# Reshaping a minibinder against Spiroplasma NrdI

The starting design is a 65-residue minibinder with four strands and a helix, modelled against NrdI, the class Ib ribonucleoside-diphosphate reductase assembly flavoprotein of an unclassified Spiroplasma.

Target: MHNDVIKVTSDKVVKPKGAIHVVYYSSISNNTHRFIQKLAVLNSRIPYQLSEELLVNQDYVLITPSYSGGGEFKKGAVPSQVIKFLNNKQNRDFCRGVIASGNTNFGSTFAMAGPILSKKLNVPLLYQFELLGTEHDVTTVRKVLTDFWSSNDGESE

Starting binder: EEYKELFFIESKYGFLLAFYFGGKYYVALVKKDSFESNNAELDTLEEAEKLIKEVKKLLKEGKFN

A model of the two together, with the target as the first chain:
């Protein structure tokens, strides 16, 4: 079984074109924002305010935090801001993959939004990390993104 | 840590996804026409299997909360 990528067995994975591009959401805690800054790639931040919009016009990987409830069946894995962003068909159609993070401020270390979004969008879950992004996570995500973009040329394996 | 899908089933009302990650077990019930979900984080496979059986019934009947 593959550790960092969910295979899309019924559909082919659509690899991204153009420059490496990340679209992300980060709460007011800015944990994900700080991770994106360390990542140092072209990026766009989904607005915190639901009254604001972001429209994208090139391929991207979505990076989002998520929430989990304890043993009870609770709502809210995918942030409302991410849902609004993805409800726009153009934004949805440019998504090529998902990376998800856990948020230490919620007492849970797991990111549930990634697997859910991967299934809904029919795109791979490329990486998932549970805590604040470490230097190892930054290095890994840079490699994952580089590999993901480079395989689009038919030279990738 | 390693992600492992444990169970996936879809109906006209949405889908049930269960998976393992980071020492915990997760069960999600996701509505067909939205990104909204109900979720649980569990300590053991046995707990996850029990919840999967319950959630399968909700999925078949379209009883989302």
């Amino acid at each position: 079984m593959h550790n960092d990528v969910i295979k899309v067995t019924s559909d082919k994975v659509v690899k991204p074109k153009g420059a490496i591009h990340v679209v992300y959401y980060s709460s007011i805690s800015n944990n994900t924002h700080r991770f994106i800054q360390k990542l140092a790639v072209l990026n766009s931040r989904i607005p915190y305010q639901l009254s604001e919009e972001l429209l994208v016009n090139q391929d991207y990987v979505l990076i989002t935090p998520s929430y989990s409830g304890g043993g009870e069946f609770k709502k809210g894995a995918v942030p409302s801001q991410v849902i609004k962003f993805l409800n726009n068909k153009q934004n949805r159609d440019f998504c090529r993959g998902v990376i998800a993070s856990g948020n230490t401020n919620f007492g849970s270390t797991f990111a549930m939004a990634g697997p859910i979004l991967s299934k809904k969008l029919n795109v791979p879950l490329l990486y998932q990390f549970e805590l604040l992004g470490t230097e190892h996570d930054v290095t890994t995500v840079r490699k994952v993104l580089t590999d993901f973009w480079s395989s689009n040329d038919g030279e990738s394996e | 840590e390693e992600y492992k899908e444990l169970f996936f089933i879809e109906s006209k009302y949405g889908f049930l996804l269960a998976f393992y990650f980071g020492g915990k077990y997760y069960v999600a019930l996701v509505k067909k026409d939205s990104f909204e979900s109900n979720n649980a984080e569990l300590d053991t496979l046995e707990e996850a299997e029990k919840l999967i059986k319950e959630v399968k019934k909700l999925l078949k009947e379209g009883k989302f909360n």

The binder lays its strands across target residues M112, P115, I116, K119 and K120. Its loop residue F35 nestles among target I83, L86, R92, L117, K120 and L121, while its third and fourth strands and helix gather around F73, in a target loop. All structures and outcomes here are predicted computationally, not measured by experiment.

## Round 1: N38->Y and L51->K

With N38->Y and L51->K, the design ranks better and becomes the running best. On the fourth strand, Y38 keeps asparagine's contact with target F73 and also reaches K75, which binder E36 now touches too. In the helix, K51 gives up leucine's contact with F73. The ring's broader surface may explain the gain, but the two substitutions are not separated.

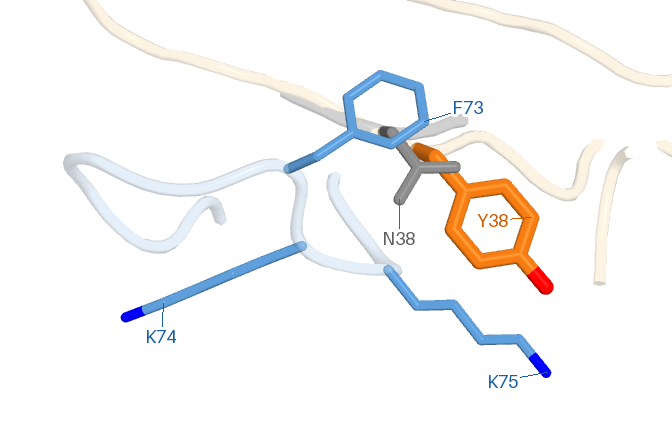
N38->Y beside target F73, K74 and K75, with the old side chain gray, the new one orange and the target blue. In every panel, a dashed line is a polar contact in that particular model; the text counts only contacts that most of the models share.

## Round 2: F15->W and Y38->L

Pairing F15->W with Y38->L leaves the ranking essentially unchanged, so the running best stays. On the second strand, W15 adds target I116 to phenylalanine's K119 and K120, and L38 still meets F73 and K75. Binder L17, however, loses P115, and S37 loses its backbone hydrogen bond to target G76. Gains and losses may cancel.

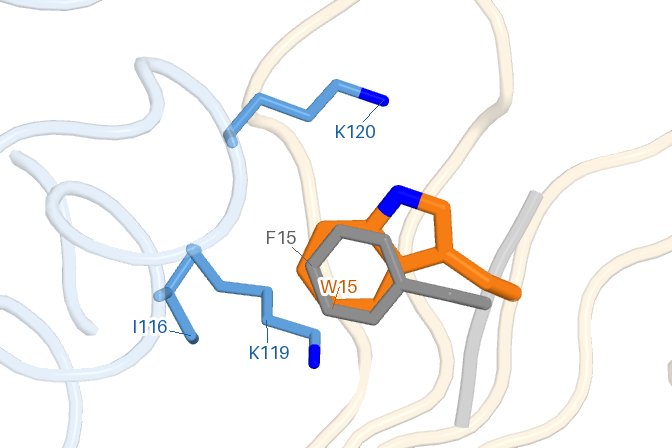
F15->W with target I116, K119 and K120.

## Round 3: S37->D

S37->D is predicted to bind worse and is dropped. This fourth-strand position keeps its backbone bond to target G76, and aspartate adds contacts with G76, I116 and the A77 backbone. Binder N39 loses a hydrogen bond to G76, though, and Y26 loses A111. Placing a carboxylate against greasy I116 may cost more than the new contacts return.

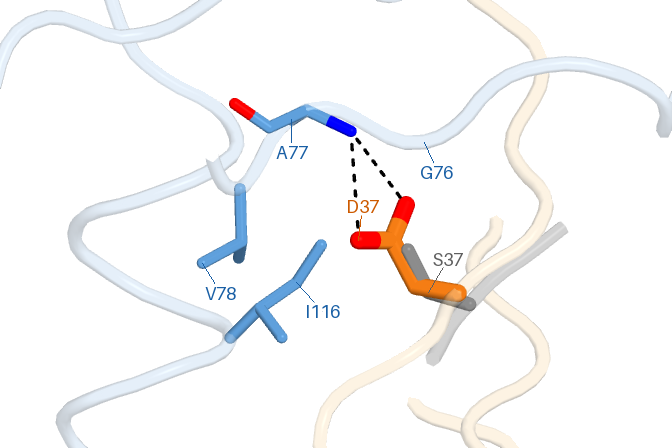
S37->D with target G76, A77, V78 and I116.

## Round 4: E36->W

Predicted binding is weaker with E36->W, which is set aside. The loop glutamate both lies against target K75 and forms a salt bridge with it. Tryptophan preserves only the packing, suggesting that the charge pairing contributes.

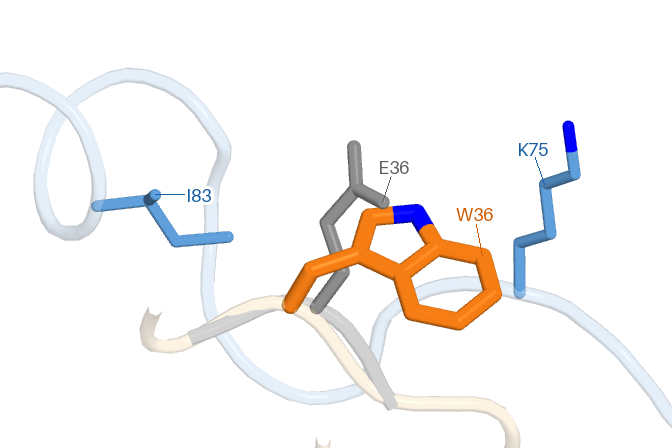
E36->W with target K75 and I83.

## Round 5: L17->K, K24->R and F35->Y

The combination of L17->K, K24->R and F35->Y ranks far worse and is discarded. It has no reliable docked position, so its contacts cannot be read. Previously L17, on the second strand, rested on target P115 and K119, F35 filled its largely hydrophobic pocket, and K24 had no stable partner. A positive charge beside K119 is one plausible culprit.

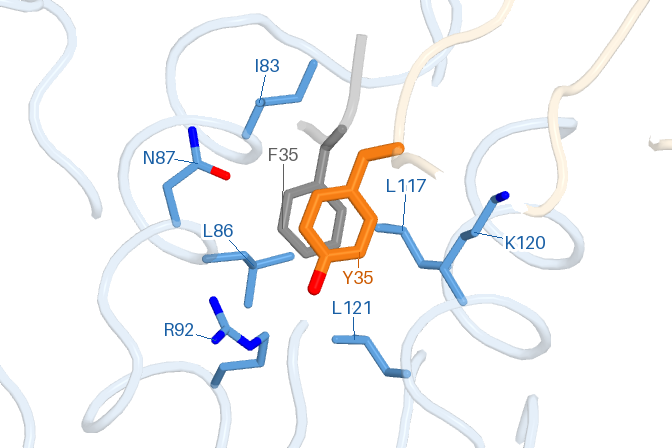
F35->Y with target I83, L86, N87, R92, L117, K120 and L121.

## Round 6: L17->Q

L17->Q alone ranks far worse, again with no convincing placement, and is not kept. Glutamine is uncharged, so charge repulsion is unnecessary for a large loss here. Leucine probably supplies a well-fitted nonpolar surface for target P115 and the hydrocarbon stem of K119.

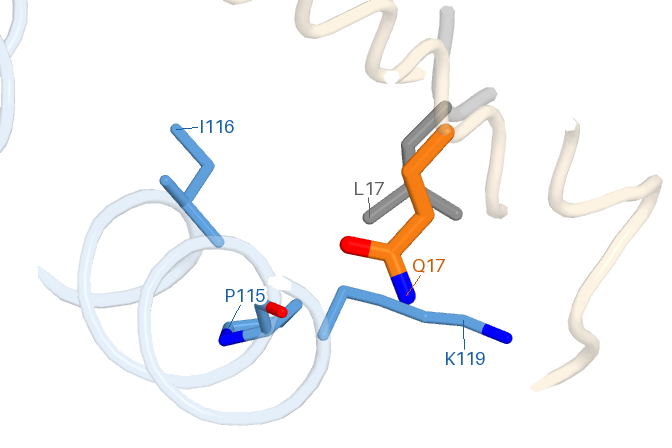
L17->Q, laid onto the earlier design's pose, with target P115, I116 and K119.

## Round 7: L29->D

After L29->D the design is predicted to bind worse, and leucine stays. From the third strand it leans on target F73, whereas aspartate makes no lasting contact. A short, charged side chain is likely a poor partner for that aromatic ring.

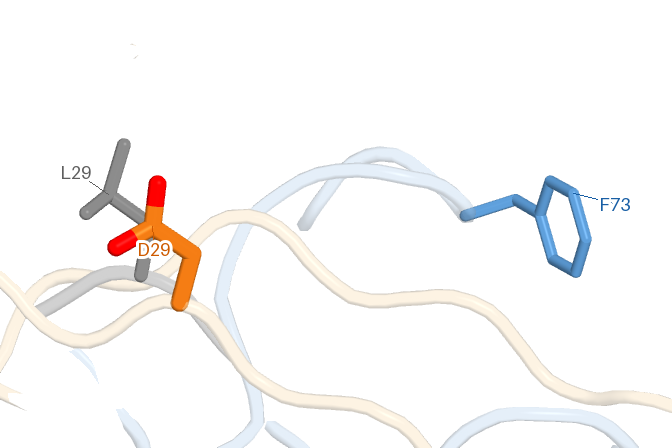
L29->D with target F73.

## Round 8: Y3->F, F21->M and F35->Y

Y3->F, F21->M and F35->Y together rank worse and are left behind. Near the binder's N terminus, F3 retains target I6 and P115. On the second strand, M21 trades F110 and A111 for P115 and Q128. Y35 stays in the pocket but loses R92 and L121, perhaps because its hydroxyl fits poorly, although no substitution can be blamed individually.

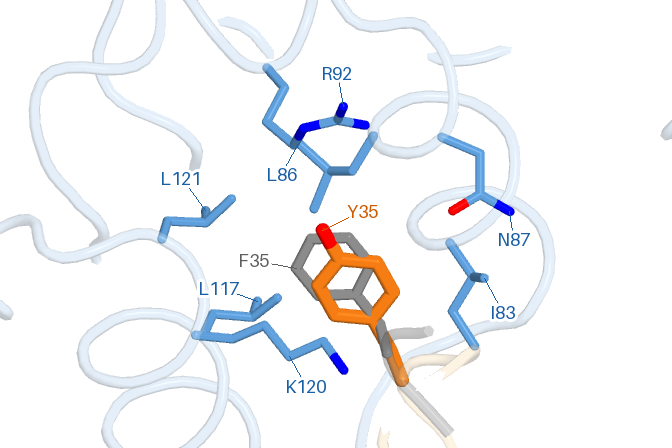
F35->Y with target I83, L86, N87, R92, L117, K120 and L121.

## Round 9: Y3->F, F19->P and F21->Q

Predicted binding is far weaker with Y3->F, F19->P and F21->Q, and the variant, which cannot be docked with confidence, is rejected. F19 had covered target M112 and P115, with Y3 on I6 and P115 and F21 on F110 and A111. Proline is a natural suspect, since it removes both an aromatic ring and a backbone hydrogen-bond donor from the second strand.

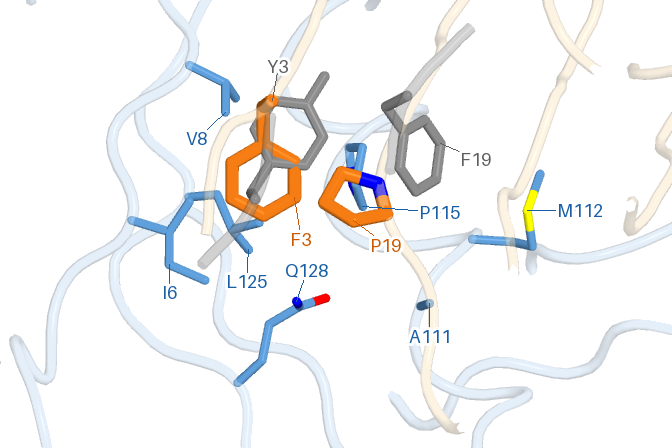
Y3->F and F19->P, laid onto the earlier design's pose, near target I6, M112, P115 and Q128.

## Round 10: L17->Y, F19->M and V27->F

L17->Y, F19->M and V27->F rank far worse, leaving the running best in place. No dependable arrangement emerges. Both second-strand substitutions alter residues that sat on target P115, while V27 had no regular contact. Lysine, glutamine and tyrosine at binder position 17 all accompany large losses, consistent with a need for leucine's shape and nonpolar character, though only glutamine is tested alone.

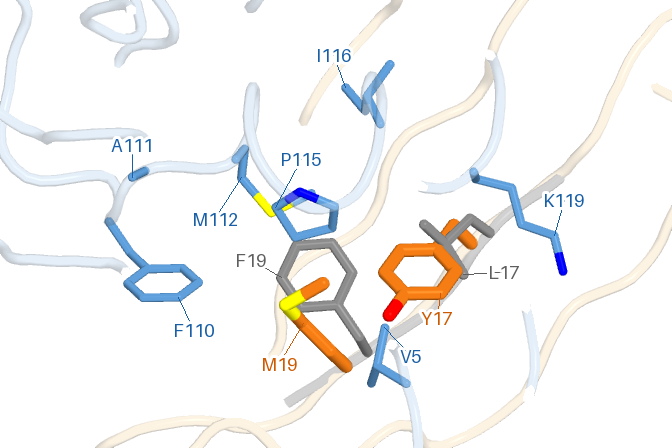
L17->Y and F19->M near target M112, P115, I116 and K119.

## Round 11: F15->M

F15->M is predicted to bind better and is carried forward. Methionine touches the same target lysines, K119 and K120, and binder K32 actually loses a backbone hydrogen bond to K120, so the contacts do not explain the gain. A flexible chain may settle against the lysine stems more easily than a ring.

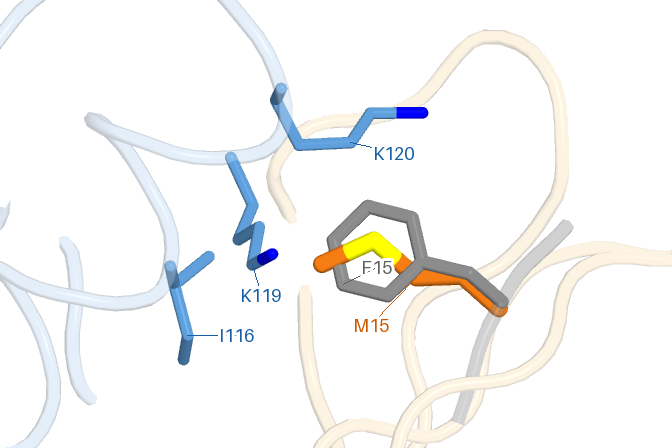
F15->M with target I116, K119 and K120.

## Round 12: Y26->R, E36->S and A40->F

With Y26->R, E36->S and A40->F, the design ranks far worse and is abandoned. On the third strand, Y26 had hydrogen-bonded to the target S108 backbone and touched S108, A111 and M112; arginine keeps only M112. S36 forfeits the K75 salt bridge and merely grazes I83. F40, despite its size, loses alanine's contact with F73. Any of these losses could contribute.

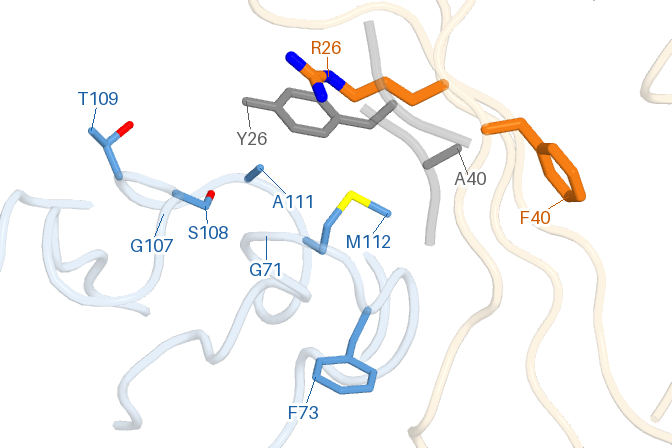
Y26->R and A40->F near target F73, S108, A111 and M112.

## Round 13: I9->V, F21->Q and K50->E

Predicted binding is stronger with I9->V, F21->Q and K50->E, and all three join the running best. Q21 exchanges packing on target F110 and A111 for a hydrogen bond to Q128, a sensible pairing of amides. Positions 9 and 50 make no persistent target contact before or after, but could act indirectly. Glutamine's acceptance here suggests it was not the main problem in round 9.

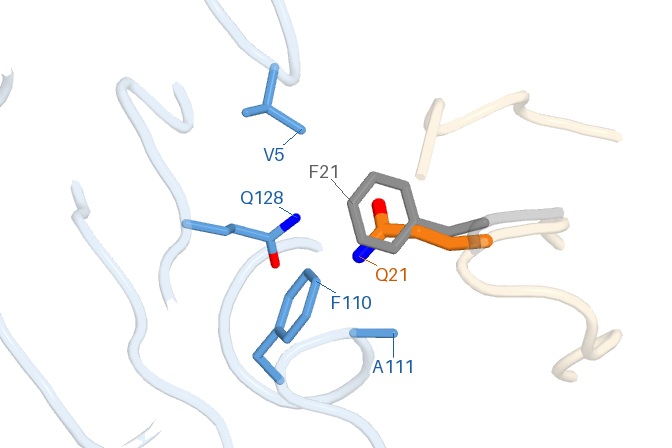
F21->Q with target V5, F110, A111 and Q128.

## Round 14: E2->M, K31->P and V55->A

E2->M, K31->P and V55->A rank better and are all retained. Position 2 stays off the interface, P31 preserves the third strand's backbone bond to target K120, and the smaller A55 still meets F73. Binder V27 and K51 now reach F73 as well, and E36 bonds to the G76 backbone. The binder may sit more snugly around this loop, but which substitution is responsible is unresolved.

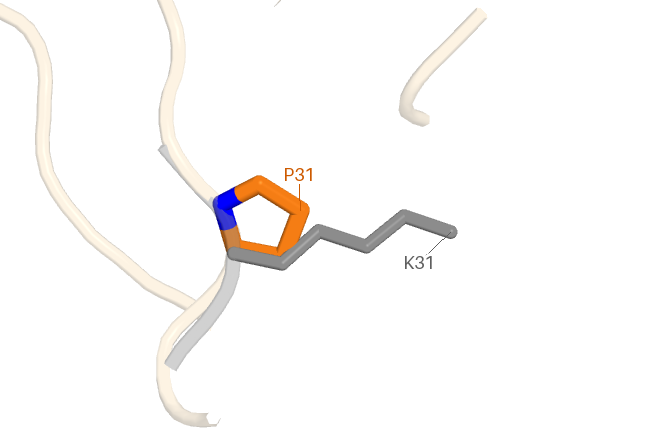
K31->P, with no target residue close enough to be drawn.

## Round 15: D33->E and F35->T

The loop substitutions D33->E and F35->T are predicted to bind far worse and are discarded. E33 loses a glancing contact with target K120. T35 leaves phenylalanine's pocket altogether, touching K84 and bonding through its backbone to S80. New hydrogen bonds from binder S34 and E36 apparently cannot compensate for the vacated pocket.

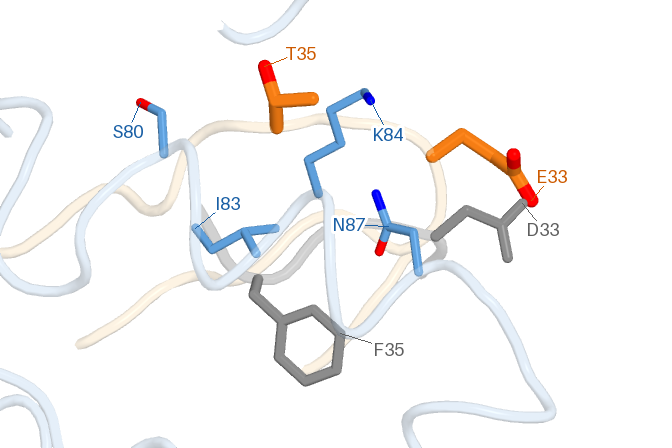
F35->T and D33->E, with the old binder laid onto the new pose, near target S80, I83, K84 and N87.

## Round 16: M15->F, P31->Y and Y38->N

M15->F, P31->Y and Y38->N rank far worse, so the running best stands. F15 lacks the contact methionine has by now made with target I116, while Y31 keeps the K120 backbone bond. N38 retains F73 but swaps packing on K75 for a bond to its backbone, and binder E36 loses its K75 packing and G76 bond. The result fits rounds 1 and 11 without isolating a cause.

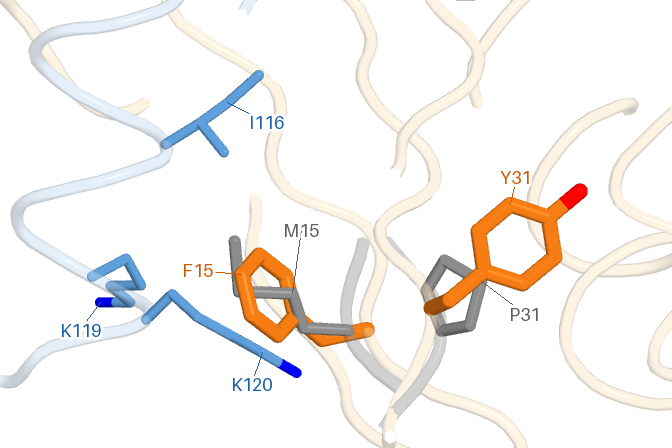
M15->F and P31->Y with target I116, K119 and K120.

## The final design and what NrdI favors

The best design overall comes from round 14 and carries the substitutions of rounds 1, 11, 13 and 14. It ranks far better than the start, with a confidently predicted interface.

Final binder: EMYKELFFVESKYGMLLAFYQGGKYYVALVPKDSFESYNAELDTLEEAEEKIKEAKKLLKEGKFN

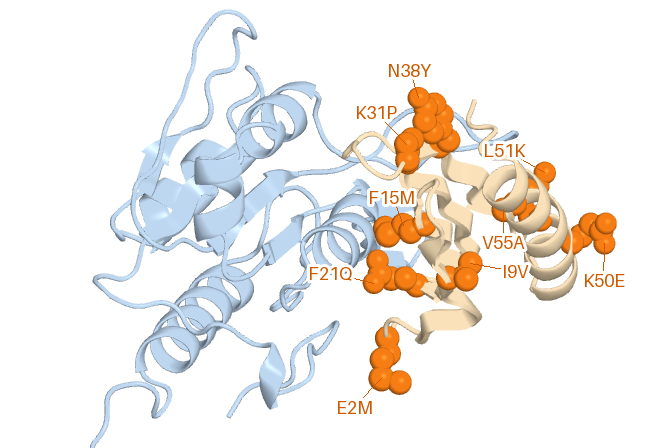
The final complex, with the target pale blue, the binder pale orange and side chains that differ from the start as orange spheres.

The predictions favor nonpolar cover for the target surface from M112 to K120: leucine at binder position 17, methionine at 15 and, less directly tested, F19 and Y26. They favor phenylalanine at 35 in the pocket lined by target I83, L86, L117 and L121. Around target F73 and K75, they favor leucine at binder 29, a sizeable side chain such as tyrosine at 38, glutamate at 36, and small residues at 37 and probably 40. At the edge, binder Q21 suits target Q128.

The changes to avoid are polar replacements at binder 17 or 29, aspartate at 37, loss of the glutamate at 36 and, on evidence from combined substitutions, proline at 19 or a hydroxyl-bearing residue at 35. In these models, extra bulk and extra hydrogen bonds do not reliably help, especially when the existing packing is disturbed.